Engineer: The target is a tail assembly chaperone, and the binder is a nanobody.

Target sequence: MKLSDFYYEAEAEKGARMPIPLKDGTDSGEWLNVVSPEADIAVKAMRAFTLAYRAAVGKLKPLRDKCEEQKDFSEYNLKMEDAAGDLNRQLALELVNGWSLDDEFTKENLETLLTQYKRLAEHVVVFHHEQLRQLQEK

Starting nanobody: QVQLQESGGGLVQAGGSLRLSCTTSGFTFSIPSLSWFRQAPGEEREFVGRILIGLGLTRYADSVKGRFTISRDNAKNTFYLQMNSLKTEDTAVYYCAALLSTDFDDYWGQGTQVTVSS

Computed backbone of the complex, before any changes:
Amino acid sequence: MKLSDFYYEAEAEKGARMPIPLKDGTDSGEWLNVVSPEADIAVKAMRAFTLAYRAAVGKLKPLRDKCEEQKDFSEYNLKMEDAAGDLNRQLALELVNGWSLDDEFTKENLETLLTQYKRLAEHVVVFHHEQLRQLQEK
Amino acid sequence: QVQLQESGGGLVQAGGSLRLSCTTSGFTFSIPSLSWFRQAPGEEREFVGRILIGLGLTRYADSVKGRFTISRDNAKNTFYLQMNSLKTEDTAVYYCAALLSTDFDDYWGQGTQVTVSS
């Protein structure tokens, strides 16, 4: 075997292509490349995301408890979804390392895309979480 | 508030087909993914399949790939598990689970029994 047969960090950085859906849900034919959960940058970004997400949940716990008493979680869900949106964008900025778009892939252009297409960051996070579940195989 | 209800389970002969339904209610936001799991008596819960709803991507356990298909009725917030070419080893309680966009934990239904007789 060669040394390069053990380049697992480089392999993890190759990631997988996530299709970009159009606003109506159909496939655009374009993709974002999302690093593997095993990549060093993904491990670090997921730690920060998990801590920030748990902090947001904790901050909203009093509202969640009130909603549970009233048997209506609509206010909690809206507040939590707003908080998660910023966290999803920050995480997606770290996880995406390429795309099929004609524009040059840069962090500035990626940030513009994720600002214009707000739900796309959630798609990246969901796709990445599924990659993690696949690695765990249970 | 949030409710998942499986239905469509029952007794079926090996080689037969069955379609399970998972009706979702009480959600005020999108559900990022929906999964099917199953559990036979005395065994651990086993992954069956998942759909990433916004992306439309599906994944299946090797044991059911090619025989089971997940689909969705957009108008009714209902998800289906079409089970074809059923085997006695498919006998289990089948659960649907939703990943909520707010906390990324699975939220479980109560399950529906599927029994495949030889």

Where is the site?

Analyst: It is mostly helical. The target's stretch from Arg119 to Glu137 mixes hydrophobic and charged side chains, with Tyr53 and a patch formed by Met18, Pro19 and Pro21 also contributing. Numbering is sequential along each chain, with no antibody scheme. All structures and outcomes here are computed predictions, not measurements. Each nanobody mutant is built on, and compared with, the best design so far, called the reference.

Engineer: Is Gly54→Ile + Ser101→Leu + Asp106→Tyr favourable or unfavourable for binding?

Analyst: Strongly unfavourable, by prediction. In the reference, Gly54 grazes target Pro21 and His123, Ser101 makes a backbone hydrogen bond to target Tyr53, and Asp106 forms a salt bridge with target Arg133. The mutant adds bulk and removes that charge, but has no reliable pose to show which change matters.

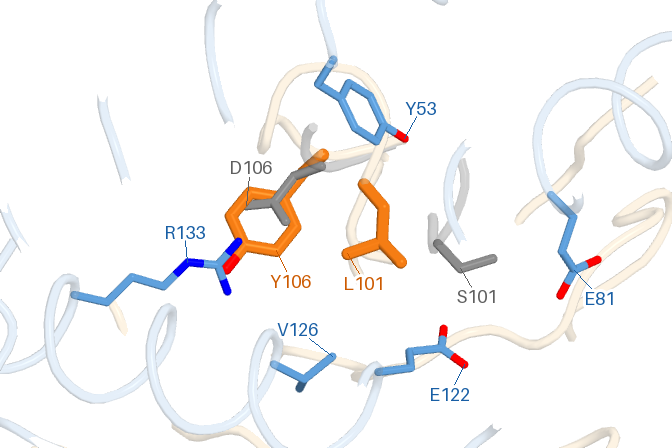
Ser101→Leu + Asp106→Tyr laid onto the reference pose, with old side chains gray, new ones orange and target residues, including Tyr53 and Arg133, blue. Each close-up shows one of several predicted models, with close polar atoms joined by dashes; the text follows the consensus of the predictions, so the two can differ.

Engineer: Is binding impaired by Phe29→Ile + Ser35→Tyr + Asp106→Glu?

Analyst: Yes, predicted binding is severely impaired. Phe29 originally rests against target Asn77, while Ser35 lies near target Arg133, the partner of Asp106. Tyrosine might crowd that pairing, but the mutant cannot be placed with confidence, so the cause stays open.

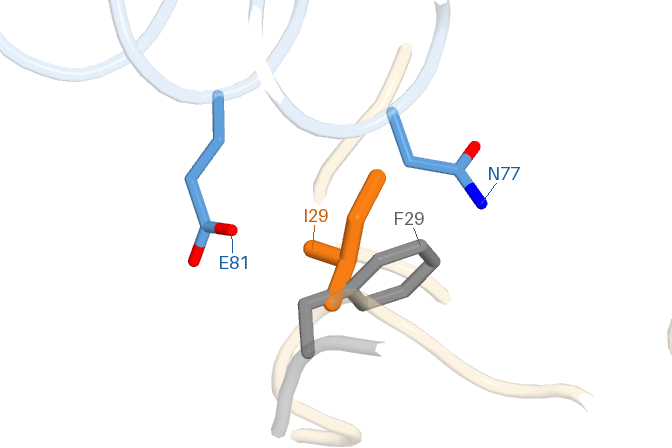
Phe29→Ile laid onto the reference pose beside target Asn77 and Glu81.

Engineer: Would Thr28→Ile + Ser30→Asn + Arg59→Gly bind less well than the reference?

Analyst: Yes, it is predicted to bind less well, and in a different pose. Isoleucine loses Thr28's hydrogen bond to target Asn77, and Asn30 only brushes target Tyr53. Glycine gives up Arg59's salt bridge to target Glu130 and its packing against Gln134. Either loss could contribute.

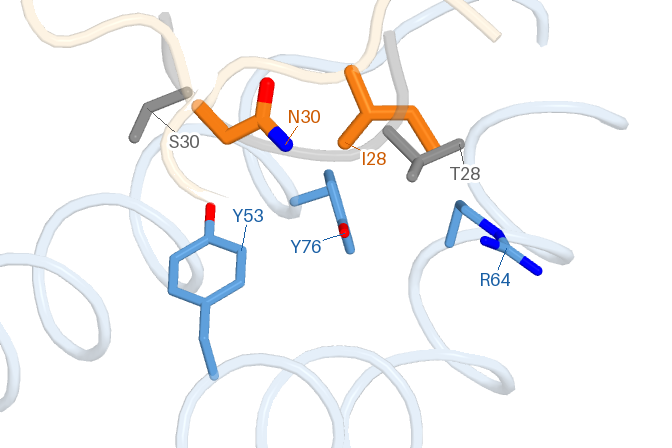
Thr28→Ile + Ser30→Asn near target Tyr53, Arg64 and Tyr76, with the old binder laid onto the new pose.

Engineer: Is Leu99→Phe expected to enhance or reduce affinity?

Analyst: It is expected to enhance it. In CDR3, Leu99 hardly reaches target His129 and Arg133, whereas phenylalanine packs against His129. The larger, flat ring probably fills the space against the helix better. Binder Ser101 also gains a hydrogen bond to target Glu122. This mutant becomes the reference.

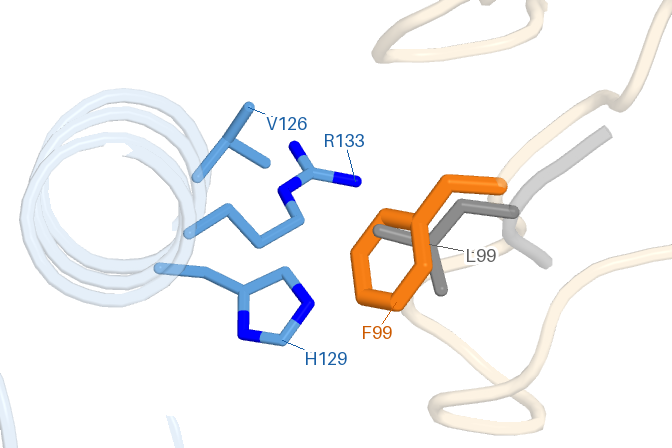
Leu99→Phe with target Val126, His129 and Arg133.

Engineer: What would you expect from Arg59→Lys + Asp103→Ile?

Analyst: Expect much weaker binding. Lys59 still touches target Gln134 but lacks arginine's salt bridges to Glu130 and Glu137. Ile103 lies against target Tyr53, replacing a backbone hydrogen bond. The pose shifts and binder Phe99 leaves target His129. This pair alone cannot apportion the damage.

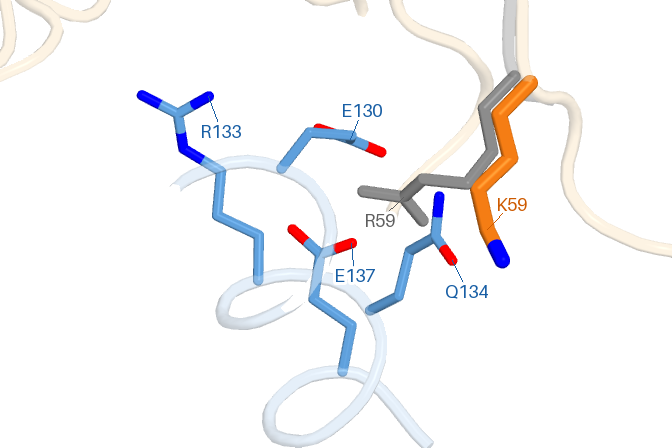
Arg59→Lys in the double mutant, with target Glu130, Gln134 and Glu137.

Engineer: Is Arg59→Lys alone favourable or unfavourable?

Analyst: The prediction is strongly unfavourable. This CDR2 position again loses its salt bridges to target Glu130 and Glu137, although its charge is unchanged. Arginine's longer reach and broad guanidinium group probably let it span glutamates that lysine's amine cannot.

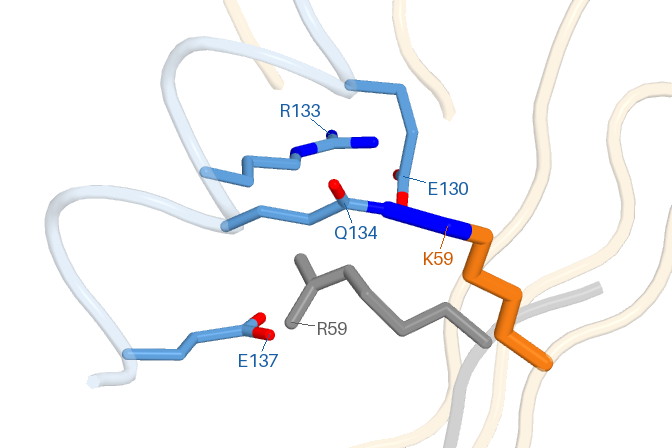
Arg59→Lys alone, with target Glu130, Gln134 and Glu137.

Engineer: Does Leu52→Asn impair binding?

Analyst: Yes, modelled binding is impaired. Leu52 in CDR2 sits against target Val126 and Glu130. Asparagine hydrogen-bonds to Glu130 but gives up Val126, and binder Arg50 loses its salt bridge to Glu130. The new polar contact apparently does not repay the lost hydrophobic packing and charge pairing.

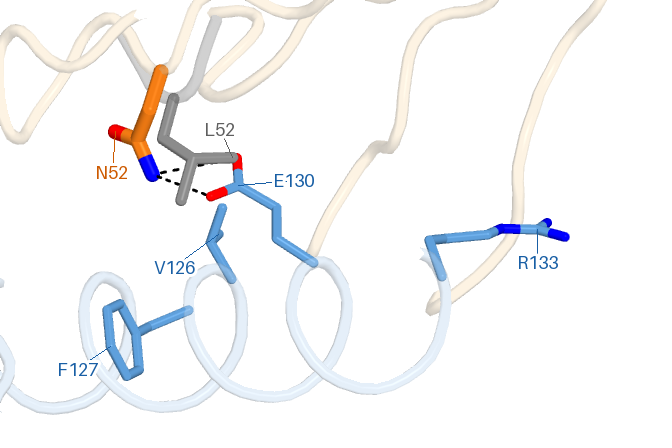
Leu52→Asn with target Val126, Phe127 and Glu130.

Engineer: Would the Asp103→Met mutant bind less well than the reference?

Analyst: Yes, far less well, according to the prediction. The backbone hydrogen bond to target Tyr53 disappears, and methionine finds no lasting partner. Binder Phe99 also moves from target His129 to Arg133. Since the old bond involves the backbone, the contacts do not fully explain this; aspartate may help shape CDR3.

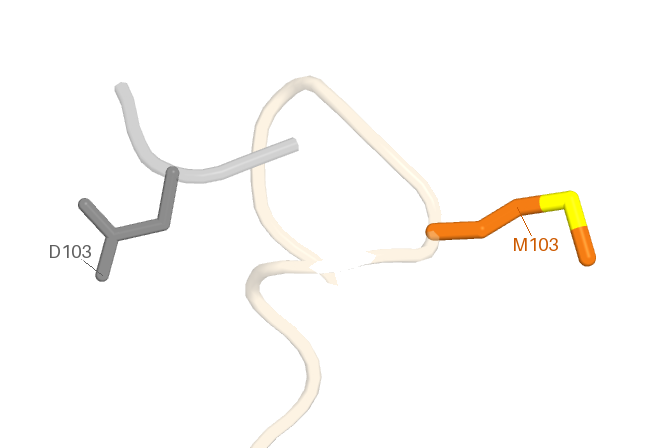
Asp103→Met with the old binder laid onto the new pose and no target residue close enough to draw.

Engineer: Should Phe99→Glu + Thr102→Phe enhance or reduce affinity?

Analyst: It is expected to reduce it sharply. Glu99 hydrogen-bonds to target His129 and pairs with Arg133, while Phe102 keeps the backbone bond to target Tyr53 and adds packing. Those gains do not explain the result. Losing the ring at 99, or the bond from binder Ser101 to target Glu122, may outweigh them.

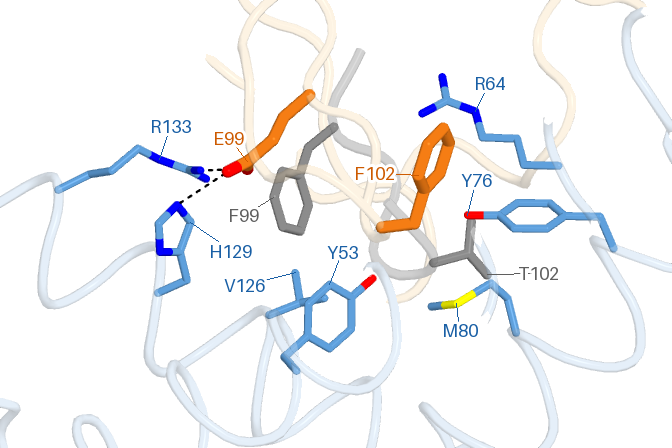
Phe99→Glu + Thr102→Phe with target residues including Tyr53, His129 and Arg133.

Engineer: What would happen with Phe99→His + Ser101→Tyr + Asp103→Ile?

Analyst: Expect weaker binding, with the CDR3 contacts rearranged. His99 leans on target Arg133 instead of His129. Tyr101 trades the hydrogen bond to target Glu122 for packing against Val126 and His129, and Ile103 leaves target Tyr53 for His129. No single mutation can be blamed.

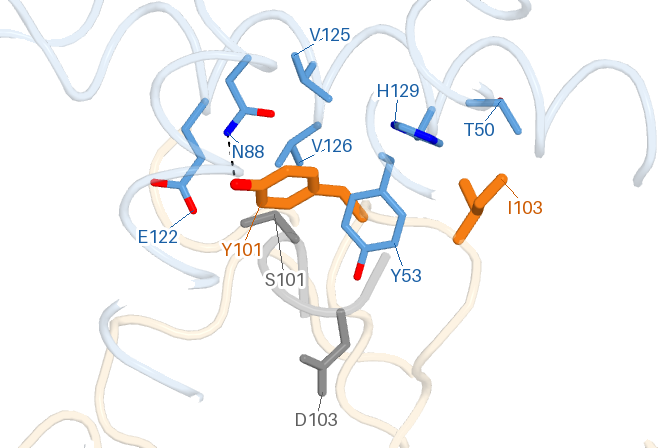
Ser101→Tyr + Asp103→Ile with target residues including Tyr53, Glu122, Val126 and His129.

Engineer: Is Phe29→Ser + Pro32→Gly + Gly54→Ala favourable or unfavourable?

Analyst: Favourable, as predicted binding improves. In CDR1, Ser29 has no stable contact where phenylalanine skims target Glu81, and Gly32 retains little of proline's contact with target Val126. Meanwhile, Ala54 settles against target His123, and binder Phe104 gains target Val125. The added methyl group or a less bulky CDR1 may improve the fit, but their effects are not separated. All three enter the reference.

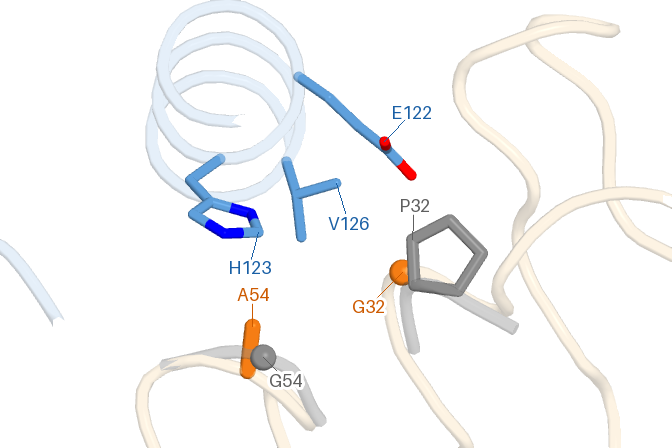
Pro32→Gly + Gly54→Ala with target Glu122, His123 and Val126.

Engineer: Is binding impaired by Leu57→Met + Asp105→Gln?

Analyst: Not at all; it is predicted to be enhanced. Met57 covers target Pro19 and Phe127 as leucine does, and neither residue at 105 holds a target contact, so the local contacts offer little explanation. Elsewhere, framework Phe37 reaches target Glu137 and binder Ser101 switches from target Glu122 to Asn88. Binder Thr102 and Asp103 lose their backbone bonds to target Tyr53, which Asp103 now rests against. Both mutations are carried forward.

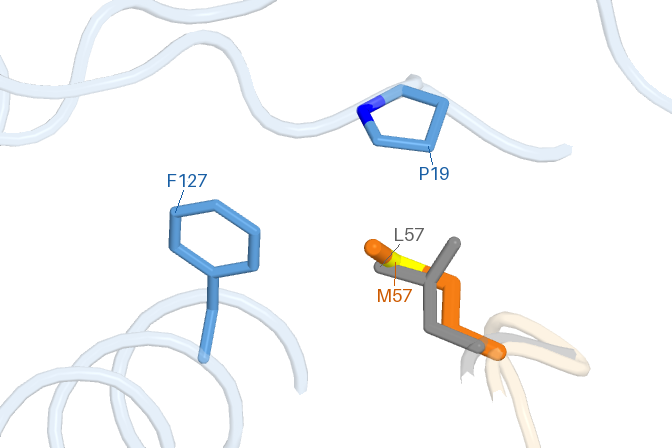
Leu57→Met with target Pro19 and Phe127.

Engineer: Would Thr28→Arg + Leu55→Asp bind less well than this reference?

Analyst: Yes, computed binding is far weaker, and the pose shifts. Leu55 occupies the target's hydrophobic patch of Met18, Pro21 and Phe127, whereas aspartate turns to target Arg119 and His123. Position 28 goes from a glancing contact with target Asn77 to placing a positive charge near target Arg64. Lost burial and repulsion are both plausible costs.

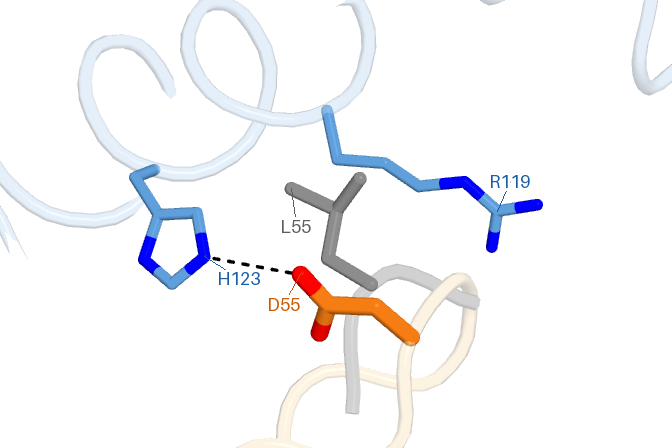
Leu55→Asp near target Arg119 and His123, with the old binder laid onto the new pose.

Engineer: Is Arg50→Ser + Ser101→Thr + Asp106→Asn affinity-enhancing or affinity-reducing?

Analyst: It is expected to be strongly reducing. Arg50's salt bridges to target Glu130 and Glu137 give way to a serine hydrogen bond with Glu130. Asn106 bonds to target His129 in place of the bridge to Arg133. Thr101 keeps the backbone bond to target Asn88 but loses serine's other contacts. Removing charge pairs probably hurts, though no mutation is isolated.

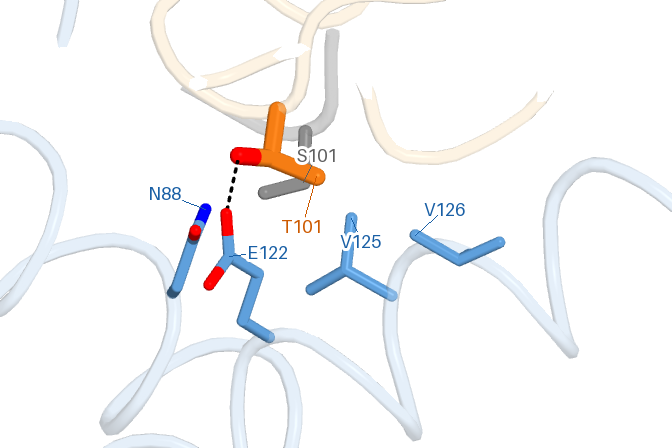
Ser101→Thr with target Asn88, Glu122, Val125 and Val126.

Engineer: What would you expect if Ser29→Tyr + Gly32→Val were applied?

Analyst: Much weaker binding is expected. Tyr29 only grazes target Arg119. Val32 presses on target Val126, which glycine scarcely meets, but the pose shifts and binder Leu52 and Phe99 both lose that valine. Extra bulk in CDR1 may displace more useful packing.

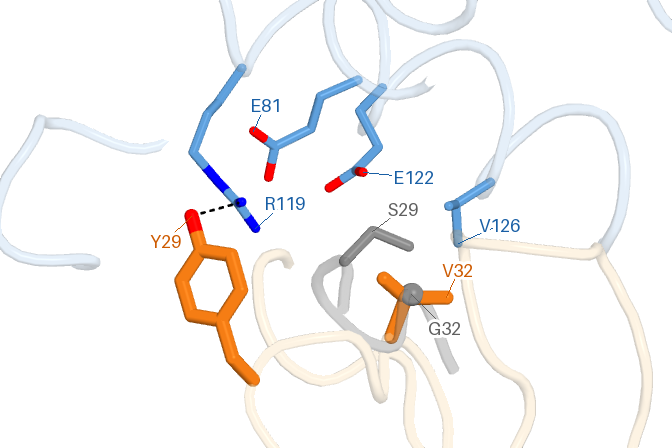
Ser29→Tyr + Gly32→Val with target Glu81, Arg119, Glu122 and Val126.

Engineer: Is Arg50→His favourable or unfavourable?

Analyst: Highly unfavourable in the prediction. Arg50 in CDR2 bridges target Glu130 and Glu137 despite lying beside the positive Arg133. Histidine, shorter and mostly neutral, hydrogen-bonds to Glu130 but forms neither bridge, and binder Arg59 loses its bridge to Glu130 too. Arginine's attraction to the glutamates seems to outweigh the nearby repulsion.

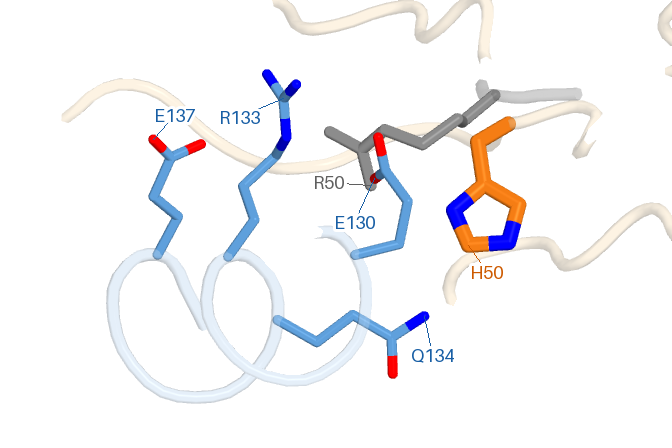
Arg50→His with target Glu130, Arg133 and Glu137.

Engineer: Does Phe104→Ser impair binding?

Analyst: Yes, the predicted loss is large. Phe104 in CDR3 nestles among target Met46, Phe49, Val125, His128 and His129. Serine keeps only a faint contact with Phe49, probably leaving that pocket unfilled. Binder Leu52 also loses target Val126, and binder Ser101 its backbone bond to target Asn88.

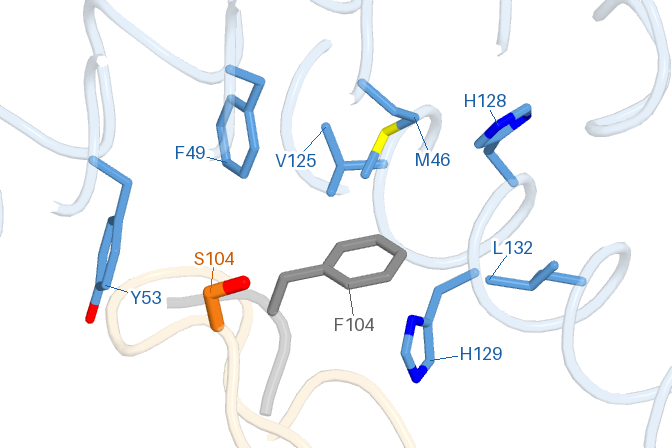
Phe104→Ser with target residues including Met46, Phe49, Val125, His128 and His129.

Engineer: Which design ranks highest overall?

Analyst: The one carrying Phe29→Ser + Pro32→Gly + Gly54→Ala + Leu57→Met + Leu99→Phe + Asp105→Gln. It is predicted to bind far better than the starting nanobody, with a confidently modelled interface.

Its sequence: QVQLQESGGGLVQAGGSLRLSCTTSGFTSSIGSLSWFRQAPGEEREFVGRILIALGMTRYADSVKGRFTISRDNAKNTFYLQMNSLKTEDTAVYYCAAFLSTDFQDYWGQGTQVTVSS

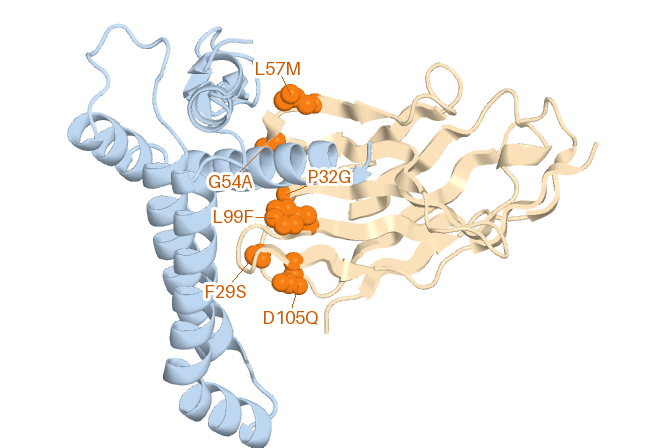
The whole final complex, with the target pale blue, the binder pale orange and side chains that differ from the start as orange spheres.

Engineer: What does this target want from a binder?

Analyst: The predictions favour arginines at binder positions 50 and 59, facing target Glu130 and Glu137. They also favour phenylalanine at 99 against target His129, phenylalanine at 104 in the pocket around target Phe49, and leucine at 52 over target Val126. Single mutations support each of these, as well as aspartate over methionine at 103, for less obvious reasons.

With evidence only from combined mutations, they lean towards hydrophobic side chains at 55 and 57 around target Phe127, alanine at 54, serine at 101, aspartate at 106 opposite target Arg133, and small residues at 29 and 32.

They argue against shortening the arginines, even to lysine at 59, making the hydrophobic contacts polar, or crowding CDR1. In these models, a new hydrogen bond does not make up for lost packing or a broken salt bridge.